The target is a type 1 glutamine amidotransferase domain-containing protein from Bacteroidota.

Target sequence: MWDFPENEALAAIGRKIYENGGVVSAVCHGPSALVNVTLSNGNYLVDGKKVNAFTNEEEVAVKLDKVVPFLLEEKLKERGALFEKSGLWQPHVTVDQRLVTGQNPQSAKGVGEAVLAELEKQ

Starting antibody, with heavy chain (H:) and light chain (L:) each numbered sequentially: VH: QVQLVESGPGLVQPSQSLSITCTVSGFSLTKSTIHWVRQSPGKGLEWLGVIVFTGLEHYNAAFISRLSITKDNSKSQVFFKMNSLQPNDTAVYYCDREVIMDSEYEYWGQGTLVTVSA VL: DVLMTQSPLSLPVSLGDQASISCRSSQTALQFYDVSVFEWYLQKPGQSPKLLIYKGSELAYGVPDRFSGSGSGTDFTLKISRVEAEDLGVYYCFQANIQTLTFGGGTKLEIK

A model of the two together, with the target as the first chain:
């Protein structure tokens, strides 16, 4: 079981980066760190934003749904995210409002490139 | 009651295609993920592929060039097709059902023996 | 390719004995934090395989508590505290990783 205090510290860092005008990024299961990030206005960070993450289909295809505490795609949608996805193991990167997310390990390079592109806009 | 029944040809000639139908009863395919596994004396249990609840497919790399899994949710049937069979493809073929996020149950069909003549 | 090696290949026991079966893999199973996609199956004579243990250590529905699983990473163990006649059959380990889902070669539990 994941320790809740560690999640709170990570969530606080995510809020600070975002509200200071920074770029927040995650790939594969990394967006699990974002599901409880809130902004100073009380809304979830992901609410109303396009995001991407390891999909329900990818979880079940390798039986990870048998071990994870929740389906990441579903949790993000519950937080108000506008979830985007491609098929199994297809690279997919989503950029919206300085939030950069990627579907799977195959997307990691593209996430890095998109983060760099977003930072160059600063 | 949950049941899976594999129905196949029994005997296949070399280089021909194999078609097996897995008929599921007692549950909906829209909530189920179906794996295909075979068992042979020489190689034991081998995972072949999966069709997830939404219809997307994932295959063992050794079989991806000759294997296709599809389904018809309204008929409660999953279709397994493998091309270019050779004698070492002789095995008992199983379909195996699991439900998303449900770790306590996994149901296997009884299996169907497929013999590829020498 | 993932190589999974079970030991022993054959395990003759008397009723009431403890039994221990090990499984070693050439690659770590997929995991979420410290919980692995690692399972144990029993195939009784004339039957399809049935799930005994998932997450490396959790008992499937209806599996008696004389069965236990342990391990992490590449090394996993199944134990039976008191073997009963209905435990006869072939035990298979199973793991998933990103490339494939793999079964071990099997361990035959035989009652002397």
């Amino acid at each position: 079981m994941w320790d809740f205090p560690e999640n709170e510290a990570l969530a606080a860092i995510g809020r600070k980066i975002y509200e200071n005008g920074g770029v927040v990024s995650a790939v594969c299961h990394g967006p699990s760190a974002l599901v409880n990030v809130t902004l100073s206005n009380g809304n979830y960070l992901v609410d109303g934003k396009k995001v991407n993450a390891f999909t329900n289909e990818e979880e079940v295809a390798v039986k990870l749904d048998k071990v994870v505490p929740f389906l990441l795609e579903e949790k993000l949608k519950e937080r108000g995210a506008l979830f985007e996805k491609s098929g199994l193991w297809q690279p997919h990167v989503t950029v919206d409002q300085r939030l950069v997310t990627g579907q799977n390990p195959q997307s990691a390079k593209g996430v890095g490139e998109a983060v760099l592109a977003e930072l160059e806009k600063q | 009651q949950v049941q899976l029944v594999e129905s196949g040809p029994g005997l296949v000639q070399p280089s021909q295609s194999l078609s097996i139908t897995c008929t599921v009863s007692g549950f909906s395919l829209t909530k189920s993920t179906i794996h295909w596994v075979r068992q042979s004396p020489g190689k034991g249990l081998e995972w072949l592929g999966v069709i997830v609840f939404t219809g997307l497919e994932h295959y063992n790399a050794a079989f991806i060039s000759r294997l296709s899994i599809t389904k018809d949710n309204s008929k409660s049937q999953v279709f397994f097709k493998m091309n270019s069979l050779q004698p070492n493809d002789t095995a008992v073929y199983y379909c195996d059902r699991e439900v998303i996020m449900d770790s306590e149950y996994e149901y296997w069909g009884q299996g169907t023996l497929v013999t590829v003549s020498a | 390719d993932v190589l999974m090696t079970q030991s022993p290949l054959s395990l003759p026991v008397s009723l009431g004995d403890q039994a221990s079966i090990s499984c070693r893999s050439s690659q770590t199973a997929l995991q979420f934090y410290d919980v692995s996609v690692f399972e144990w199956y029993l195939q009784k004579p004339g039957q399809s395989p049935k799930l005994l243990i998932y997450k490396g250590s959790e008992l499937a529905y209806g599996v008696p508590d004389r069965f236990s699983g342990s391990g992490s990473g590449t090394d996993f163990t199944l134990k039976i505290s008191r073997v009963e006649a209905e435990d006869l059959g072939v035990y298979y380990c199973f793991q998933a990783n990103i490339q494939t889902l793999t079964f071990g070669g099997g361990t035959k539990l035989e009652i002397k």

Every structure and every binding effect described here is computed, not measured, and may turn out to be wrong.

## Round 1: positions H:35 and L:36

This round pairs H to W at position H:35 with S to R at position L:36, and the pair is predicted to be highly damaging. H:H35 lies in CDR-H1 and L:S36 in CDR-L1. In the baseline both are marginal: H:H35 only grazes the target's A61 and K63, and L:S36 just reaches the target's V67. With W and R in place, the model finds no placement of the antibody that can be trusted, so no new contacts can be read. Both replacements are much bulkier than the originals, and R also brings positive charge to a region where the target already has K63 and K66. Size or charge may therefore be at fault, but the round cannot say which mutation matters. The baseline is unchanged.

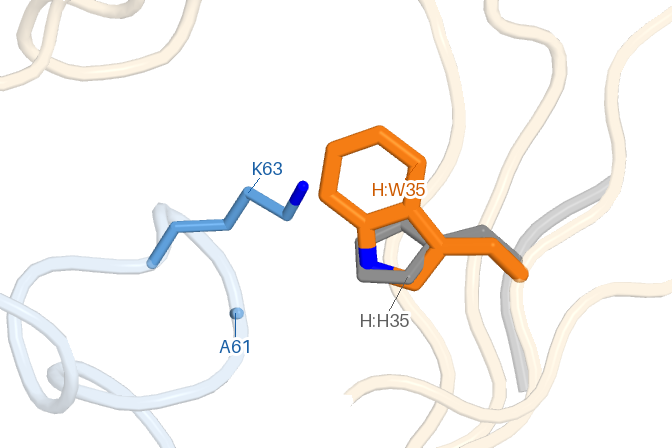
H to W at position H:35, with the old side chain in gray, the new one in orange and the target's A61 and K63 in blue; the variant is laid onto the earlier pose. In every panel, a dashed line is a polar contact in that particular model; a bond that most other predictions lack is treated as absent in the text.

## Round 2: position H:54

T to W at position H:54 ranks far worse than the baseline. H:T54 sits in CDR-H2, where it hydrogen-bonds to the target's E57 and packs against the same residue. It is a small polar side chain meeting an acidic one. The W variant gives no reliable pose, so what becomes of the E57 contact is unknown. A likely reason for the loss is size, since W is far larger than T and may not fit where T sits close to the target. T stays at this position.

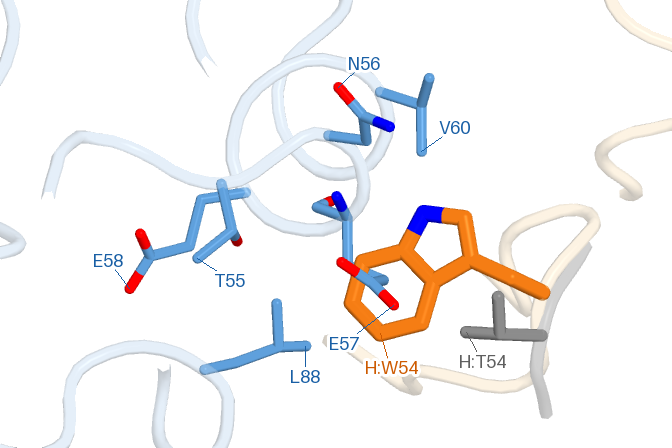
T to W at position H:54, laid onto the earlier pose, with the target's T55, N56, E57, E58, V60 and L88.

## Round 3: position L:101

L to M at position L:101 comes out far behind in the prediction. L:L101 belongs to CDR-L3 and packs on the target's K63, presumably against the aliphatic part of that lysine. M is also nonpolar and similar in size, so the change looks mild on paper. Even so, the modelled complex no longer settles into a dependable arrangement. The baseline contacts do not explain so large a drop; at most they suggest that this position is sensitive to side-chain shape. The mutation is not carried forward.

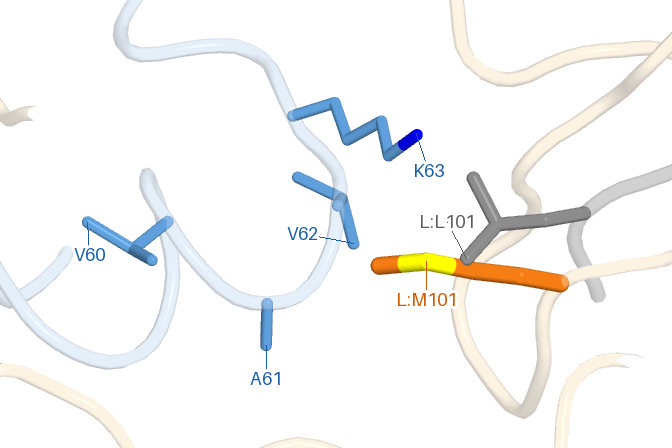
L to M at position L:101, shown with the target's V60, A61, V62 and K63.

## Round 4: positions H:56 and H:98

L to I at position H:56 and E to L at position H:98 are tried together, and the pair is predicted to be harmless, with no real change in rank. In CDR-H2, H:I56 keeps the contacts of H:L56, packing on the target's E57 and L88. The larger change is in CDR-H3. There H:E98 forms salt bridges with the target's K63 and K66 but also lies near D65, which carries the same negative charge. H:L98 still packs on both lysines without the salt bridges. Losing the attraction may be offset by losing the repulsion from D65, which would fit the flat result. With no gain to justify a switch, the baseline keeps L and E.

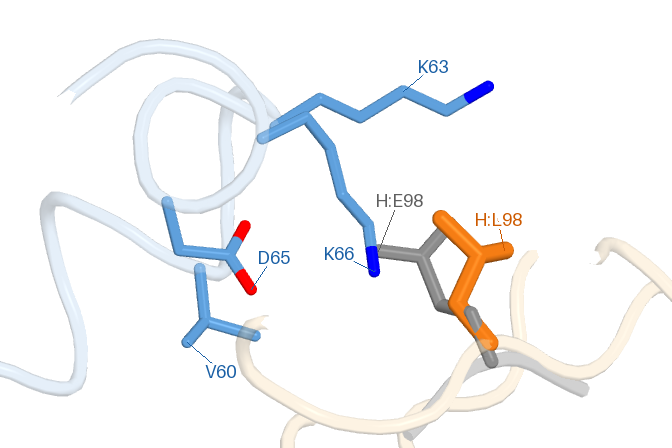
E to L at position H:98, near the target's V60, K63, D65 and K66.

## Round 5: positions H:56 and H:58

Here L to M at position H:56 joins H to Y at position H:58, and the combination ranks far worse. Both residues are in CDR-H2. In the baseline, H:L56 packs on the target's E57 and L88, while H:H58 hydrogen-bonds to W89 and packs against it. Neither set of contacts can be followed into the variant, because its predicted pose is not trustworthy. Y is larger than H and may crowd the space beside W89, but M arrives in the same round, so the blame cannot be assigned. The baseline stands.

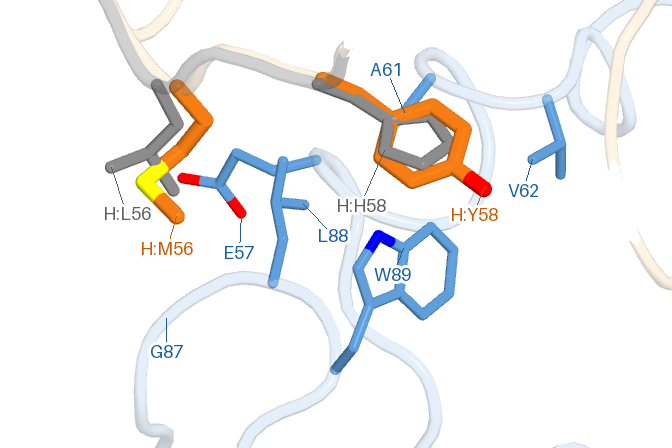
H to Y at position H:58 and L to M at position H:56, laid onto the earlier pose, with the target's E57, A61, V62, G87, L88 and W89.

## Round 6: positions H:33 and L:98

T to V at position H:33 and I to P at position L:98 are together predicted to be tolerated, ranking about level with the baseline. In CDR-H1, H:T33 makes only slight contact with the target's V60, whereas H:V33 packs on it, a sensible match of two nonpolar side chains. In CDR-L3, L:I98 lightly touches the target's P105, and L:P98 has no lasting contact. Elsewhere, the salt bridge from H:E98 to K63 and the hydrogen bond from L:Y41 to K63 both disappear. The gain at V60 may be balanced by these losses. Neither mutation is kept.

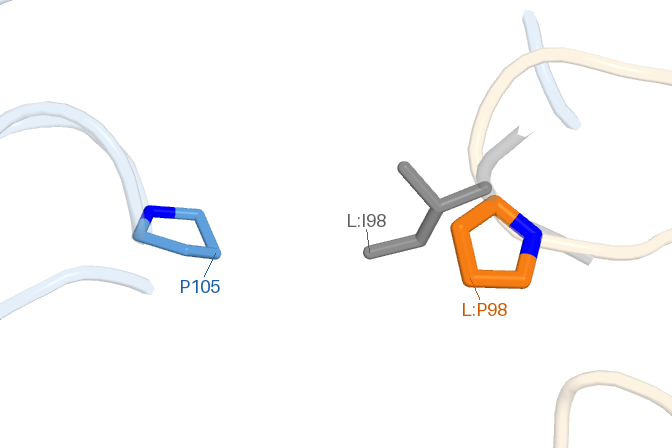
I to P at position L:98, with the target's P105.

## Round 7: positions H:100 and L:33

I to L at position H:100, combined with Y to S at position L:33, is predicted to be harmful. H:I100, in CDR-H3, packs on the target's V60; H:L100 reaches further, packing on V60, D65 and L71. In CDR-L1, L:Y33 packs on the target's W2, while the much smaller L:S33 hardly meets it. The lost aromatic contact with W2 is one possible cause, but the two mutations are not separated, and the added contacts at H:100 evidently do not rescue the pair. The baseline retains I and Y.

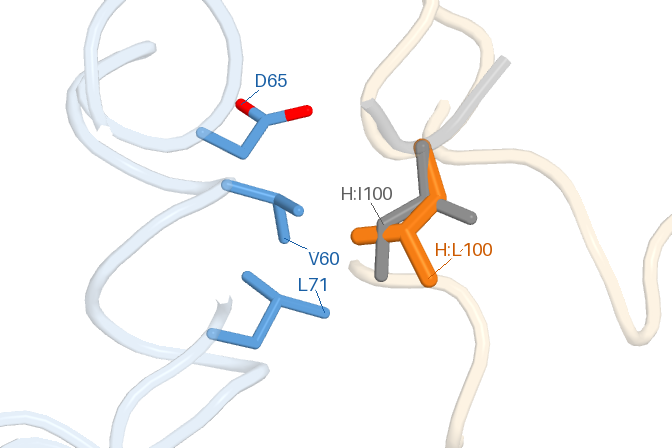
I to L at position H:100, beside the target's V60, D65 and L71.

## Round 8: position L:101

L to F at position L:101 is predicted to be strongly damaging. In the baseline, L:L101 still packs on the target's K63 from CDR-L3. F is nonpolar too, but it is larger, flat and aromatic, and the model again yields no pose worth reading. As with M at this position, being nonpolar is not enough. The extra bulk of F may be a problem, though the contacts cannot confirm it. L remains.

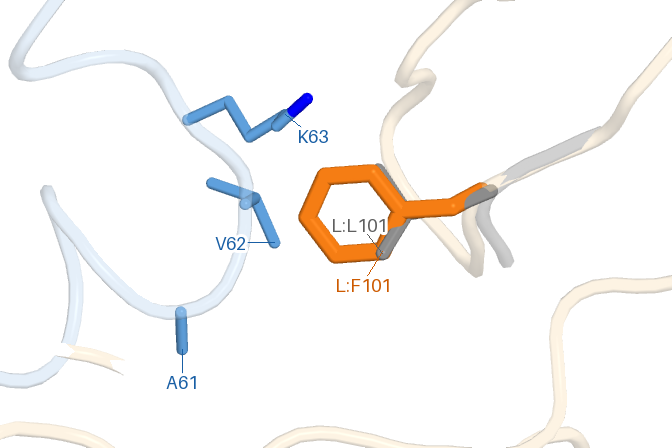
L to F at position L:101, laid onto the earlier pose, with the target's A61, V62 and K63.

## Round 9: positions H:53 and H:101

F to Y at position H:53 and M to R at position H:101 come out ahead in the prediction, and both enter the baseline. In CDR-H2, H:F53 packs on the target's N56 and V60, and H:Y53 keeps only V60. The change in CDR-H3 is more extensive. H:M101 packs on D65, V68, F70 and L71, and its backbone hydrogen-bonds to D65. H:R101 keeps that backbone bond and the packing on D65 and L71, while its side chain adds hydrogen bonds to the target's backbone at D65, V68 and P69. These polar contacts, made by a positively charged side chain close to acidic D65, plausibly outweigh the packing lost on V68 and F70. Still, the two mutations arrive together, so the credit is shared.

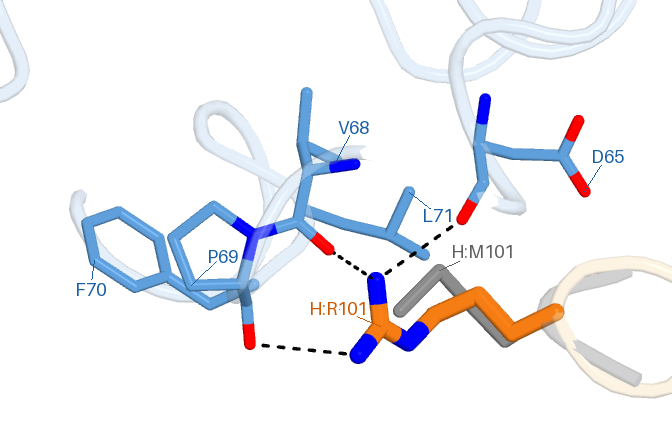
M to R at position H:101, with the target's D65, V68, P69, F70 and L71.

## Round 10: positions L:30 and L:101

Against the new baseline, L to P at position L:30 and L to Y at position L:101 rank far worse as a pair. L:L30, in CDR-L1, packs on the target's V62 and L64, a nonpolar match. L:L101 now packs on V62 as well as K63. The variant has no dependable pose, so neither contact can be traced. P restricts the backbone and could disturb the CDR-L1 loop, while Y puts a bulky, partly polar ring where L sits; either could be responsible. The baseline keeps both leucines.

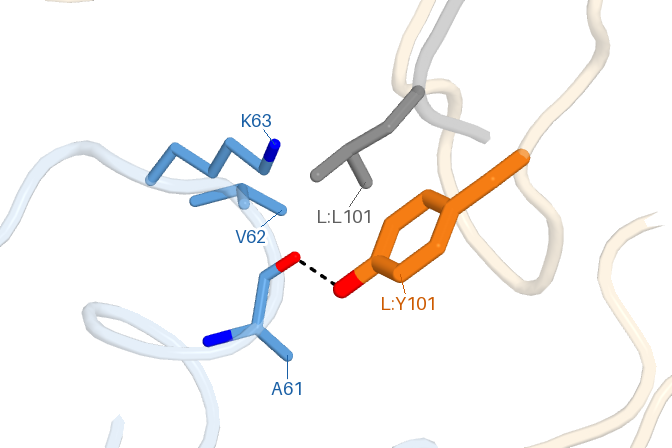
L to Y at position L:101, with the target's A61, V62 and K63.

## Round 11: position L:33

Y to E at position L:33 is predicted to be neutral. In the current baseline, L:Y33 has no persistent contact with the target, and L:E33 only brushes M1 and W2. Small gains appear elsewhere: L:K55 hydrogen-bonds to the backbone of the target's K66, and L:I98 packs on W89. A residue with so little contact has little to lose, which probably accounts for the level result. Y is retained.

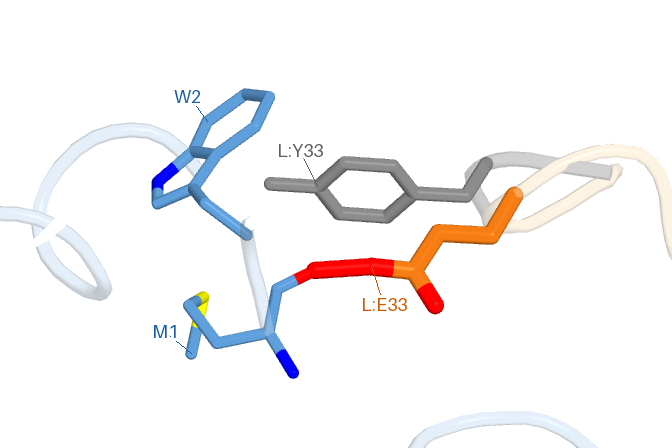
Y to E at position L:33, near the target's M1 and W2.

## Round 12: position H:58

H to S at position H:58 ranks better than the baseline and is carried forward. In CDR-H2, H:H58 both hydrogen-bonds to the target's W89 and packs on it. H:S58 keeps the hydrogen bond and gives up the packing. Around it, H:V50 now packs on A61 and L:I98 on W89, although H:V52 and H:Y53 lose their packing on V60 and L:L101 loses K63. The likely advantage of S is that it is small and polar, holding the bond to W89 while leaving room for neighbours. This mutation is tested alone, so the predicted gain belongs to it.

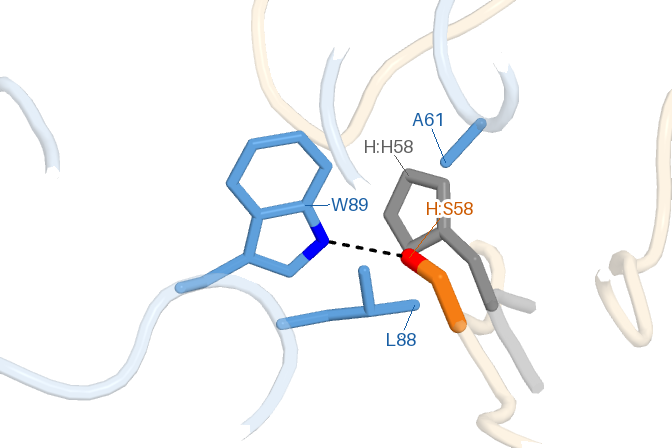
H to S at position H:58, with the target's A61, L88 and W89.

## Round 13: positions L:33 and L:101

Y to G at position L:33 and L to R at position L:101 are jointly predicted to be severely damaging. In this baseline, L:Y33 packs on the target's D3 and F4, and L:G33, with no side chain to speak of, only skims W2. L:R101 still packs on V62, as L:L101 does, and its side chain gains a hydrogen bond to the backbone of A61. The packing of L:Q99 on W89 is lost. These modest changes do not account for so steep a fall. R does place a positive charge in the neighbourhood of the target's K63, which may contribute. The baseline is left as it was.

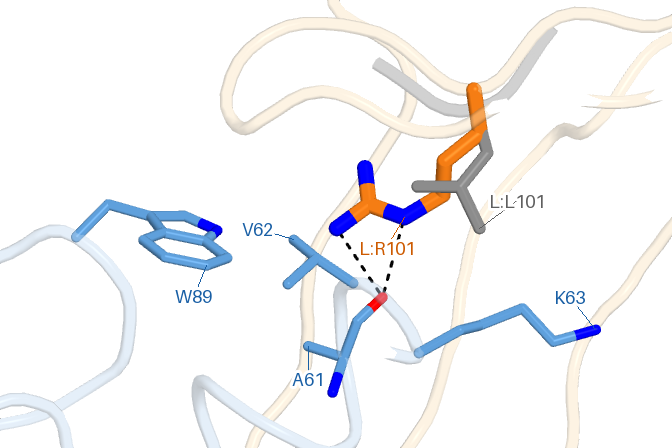
L to R at position L:101, with the target's A61, V62, K63 and W89.

## Round 14: position H:50

V to R at position H:50 falls far behind in the prediction. H:V50 is a compact nonpolar residue of CDR-H2 that packs on the target's A61, itself small and nonpolar. With R, the complex has no credible predicted arrangement. A long, charged side chain is a poor substitute in such a contact, and that mismatch is the likeliest reason for the result. V stays.

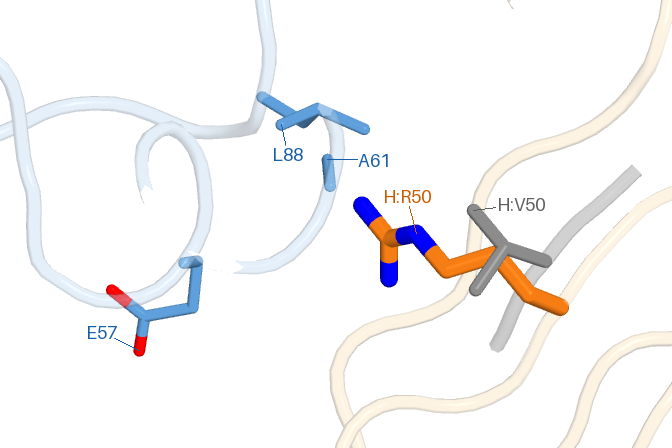
V to R at position H:50, with the target's E57, A61 and L88.

## Round 15: position L:99

Q to M at position L:99 is predicted to make no meaningful difference. From CDR-L3, L:Q99 packs on the target's W89, and L:M99 does the same. H:Y53 also regains its packing on V60. Both side chains are of similar length and can lie against an aromatic ring, which may be why the exchange is neutral. The baseline keeps Q.

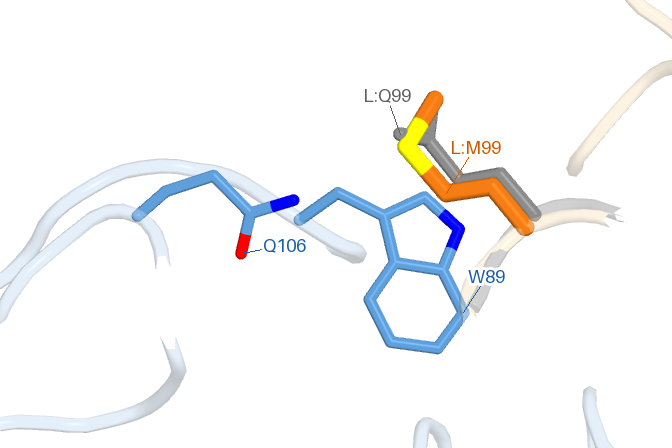
Q to M at position L:99, with the target's W89 and Q106.

## The final design

The best design is therefore the baseline set in round 12, which differs from the starting antibody by Y at H:53, R at H:101 and S at H:58. It is predicted to rank far better than the start, and its modelled interface is a confident one.

Final antibody sequence: VH: QVQLVESGPGLVQPSQSLSITCTVSGFSLTKSTIHWVRQSPGKGLEWLGVIVYTGLESYNAAFISRLSITKDNSKSQVFFKMNSLQPNDTAVYYCDREVIRDSEYEYWGQGTLVTVSA VL: DVLMTQSPLSLPVSLGDQASISCRSSQTALQFYDVSVFEWYLQKPGQSPKLLIYKGSELAYGVPDRFSGSGSGTDFTLKISRVEAEDLGVYYCFQANIQTLTFGGGTKLEIK

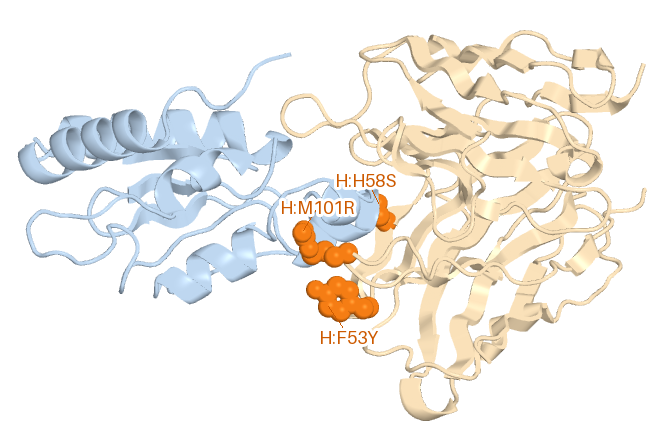
The whole final complex, with the target in pale blue, the antibody in pale orange and the side chains that differ from the start as orange spheres.

## What this target wants from a binder

The predictions favor a binder that treats the target's 56–71 stretch as the centre of the interface and W89 as a second anchor. Against A61, they favor a small nonpolar residue such as H:V50, and R there is predicted to be damaging. Beside E57, the compact, polar H:T54 is preferred to W. Facing W89, S at H:58 is the best-supported choice, because it wins alone while keeping the hydrogen bond; Y fails there, but only alongside M at H:56.

Near D65, R at H:101 looks valuable for its side-chain bonds to the target's backbone, with the reservation that Y at H:53 arrives with it. The lysines K63 and K66 suit acidic partners such as H:E98, yet that residue is not clearly essential, since L is tolerated there together with I at H:56.

On the light chain, L:L101 is the position to leave alone. M and F each fail there by themselves, and Y and R fail in company with other mutations. L:L30 offers a fitting nonpolar contact to V62 and L64, though P there is tested only in a failing pair. Positions L:33 and L:99 appear more forgiving, with E and M respectively tolerated, but S and G at L:33 occur only in pairs that rank worse.

Overall, the predictions advise against large side chains in the tight parts of CDR-H2 and against positive charge beside A61. They favor small, well-matched residues there, and a long, positively charged one only where it can reach the backbone around D65, V68 and P69.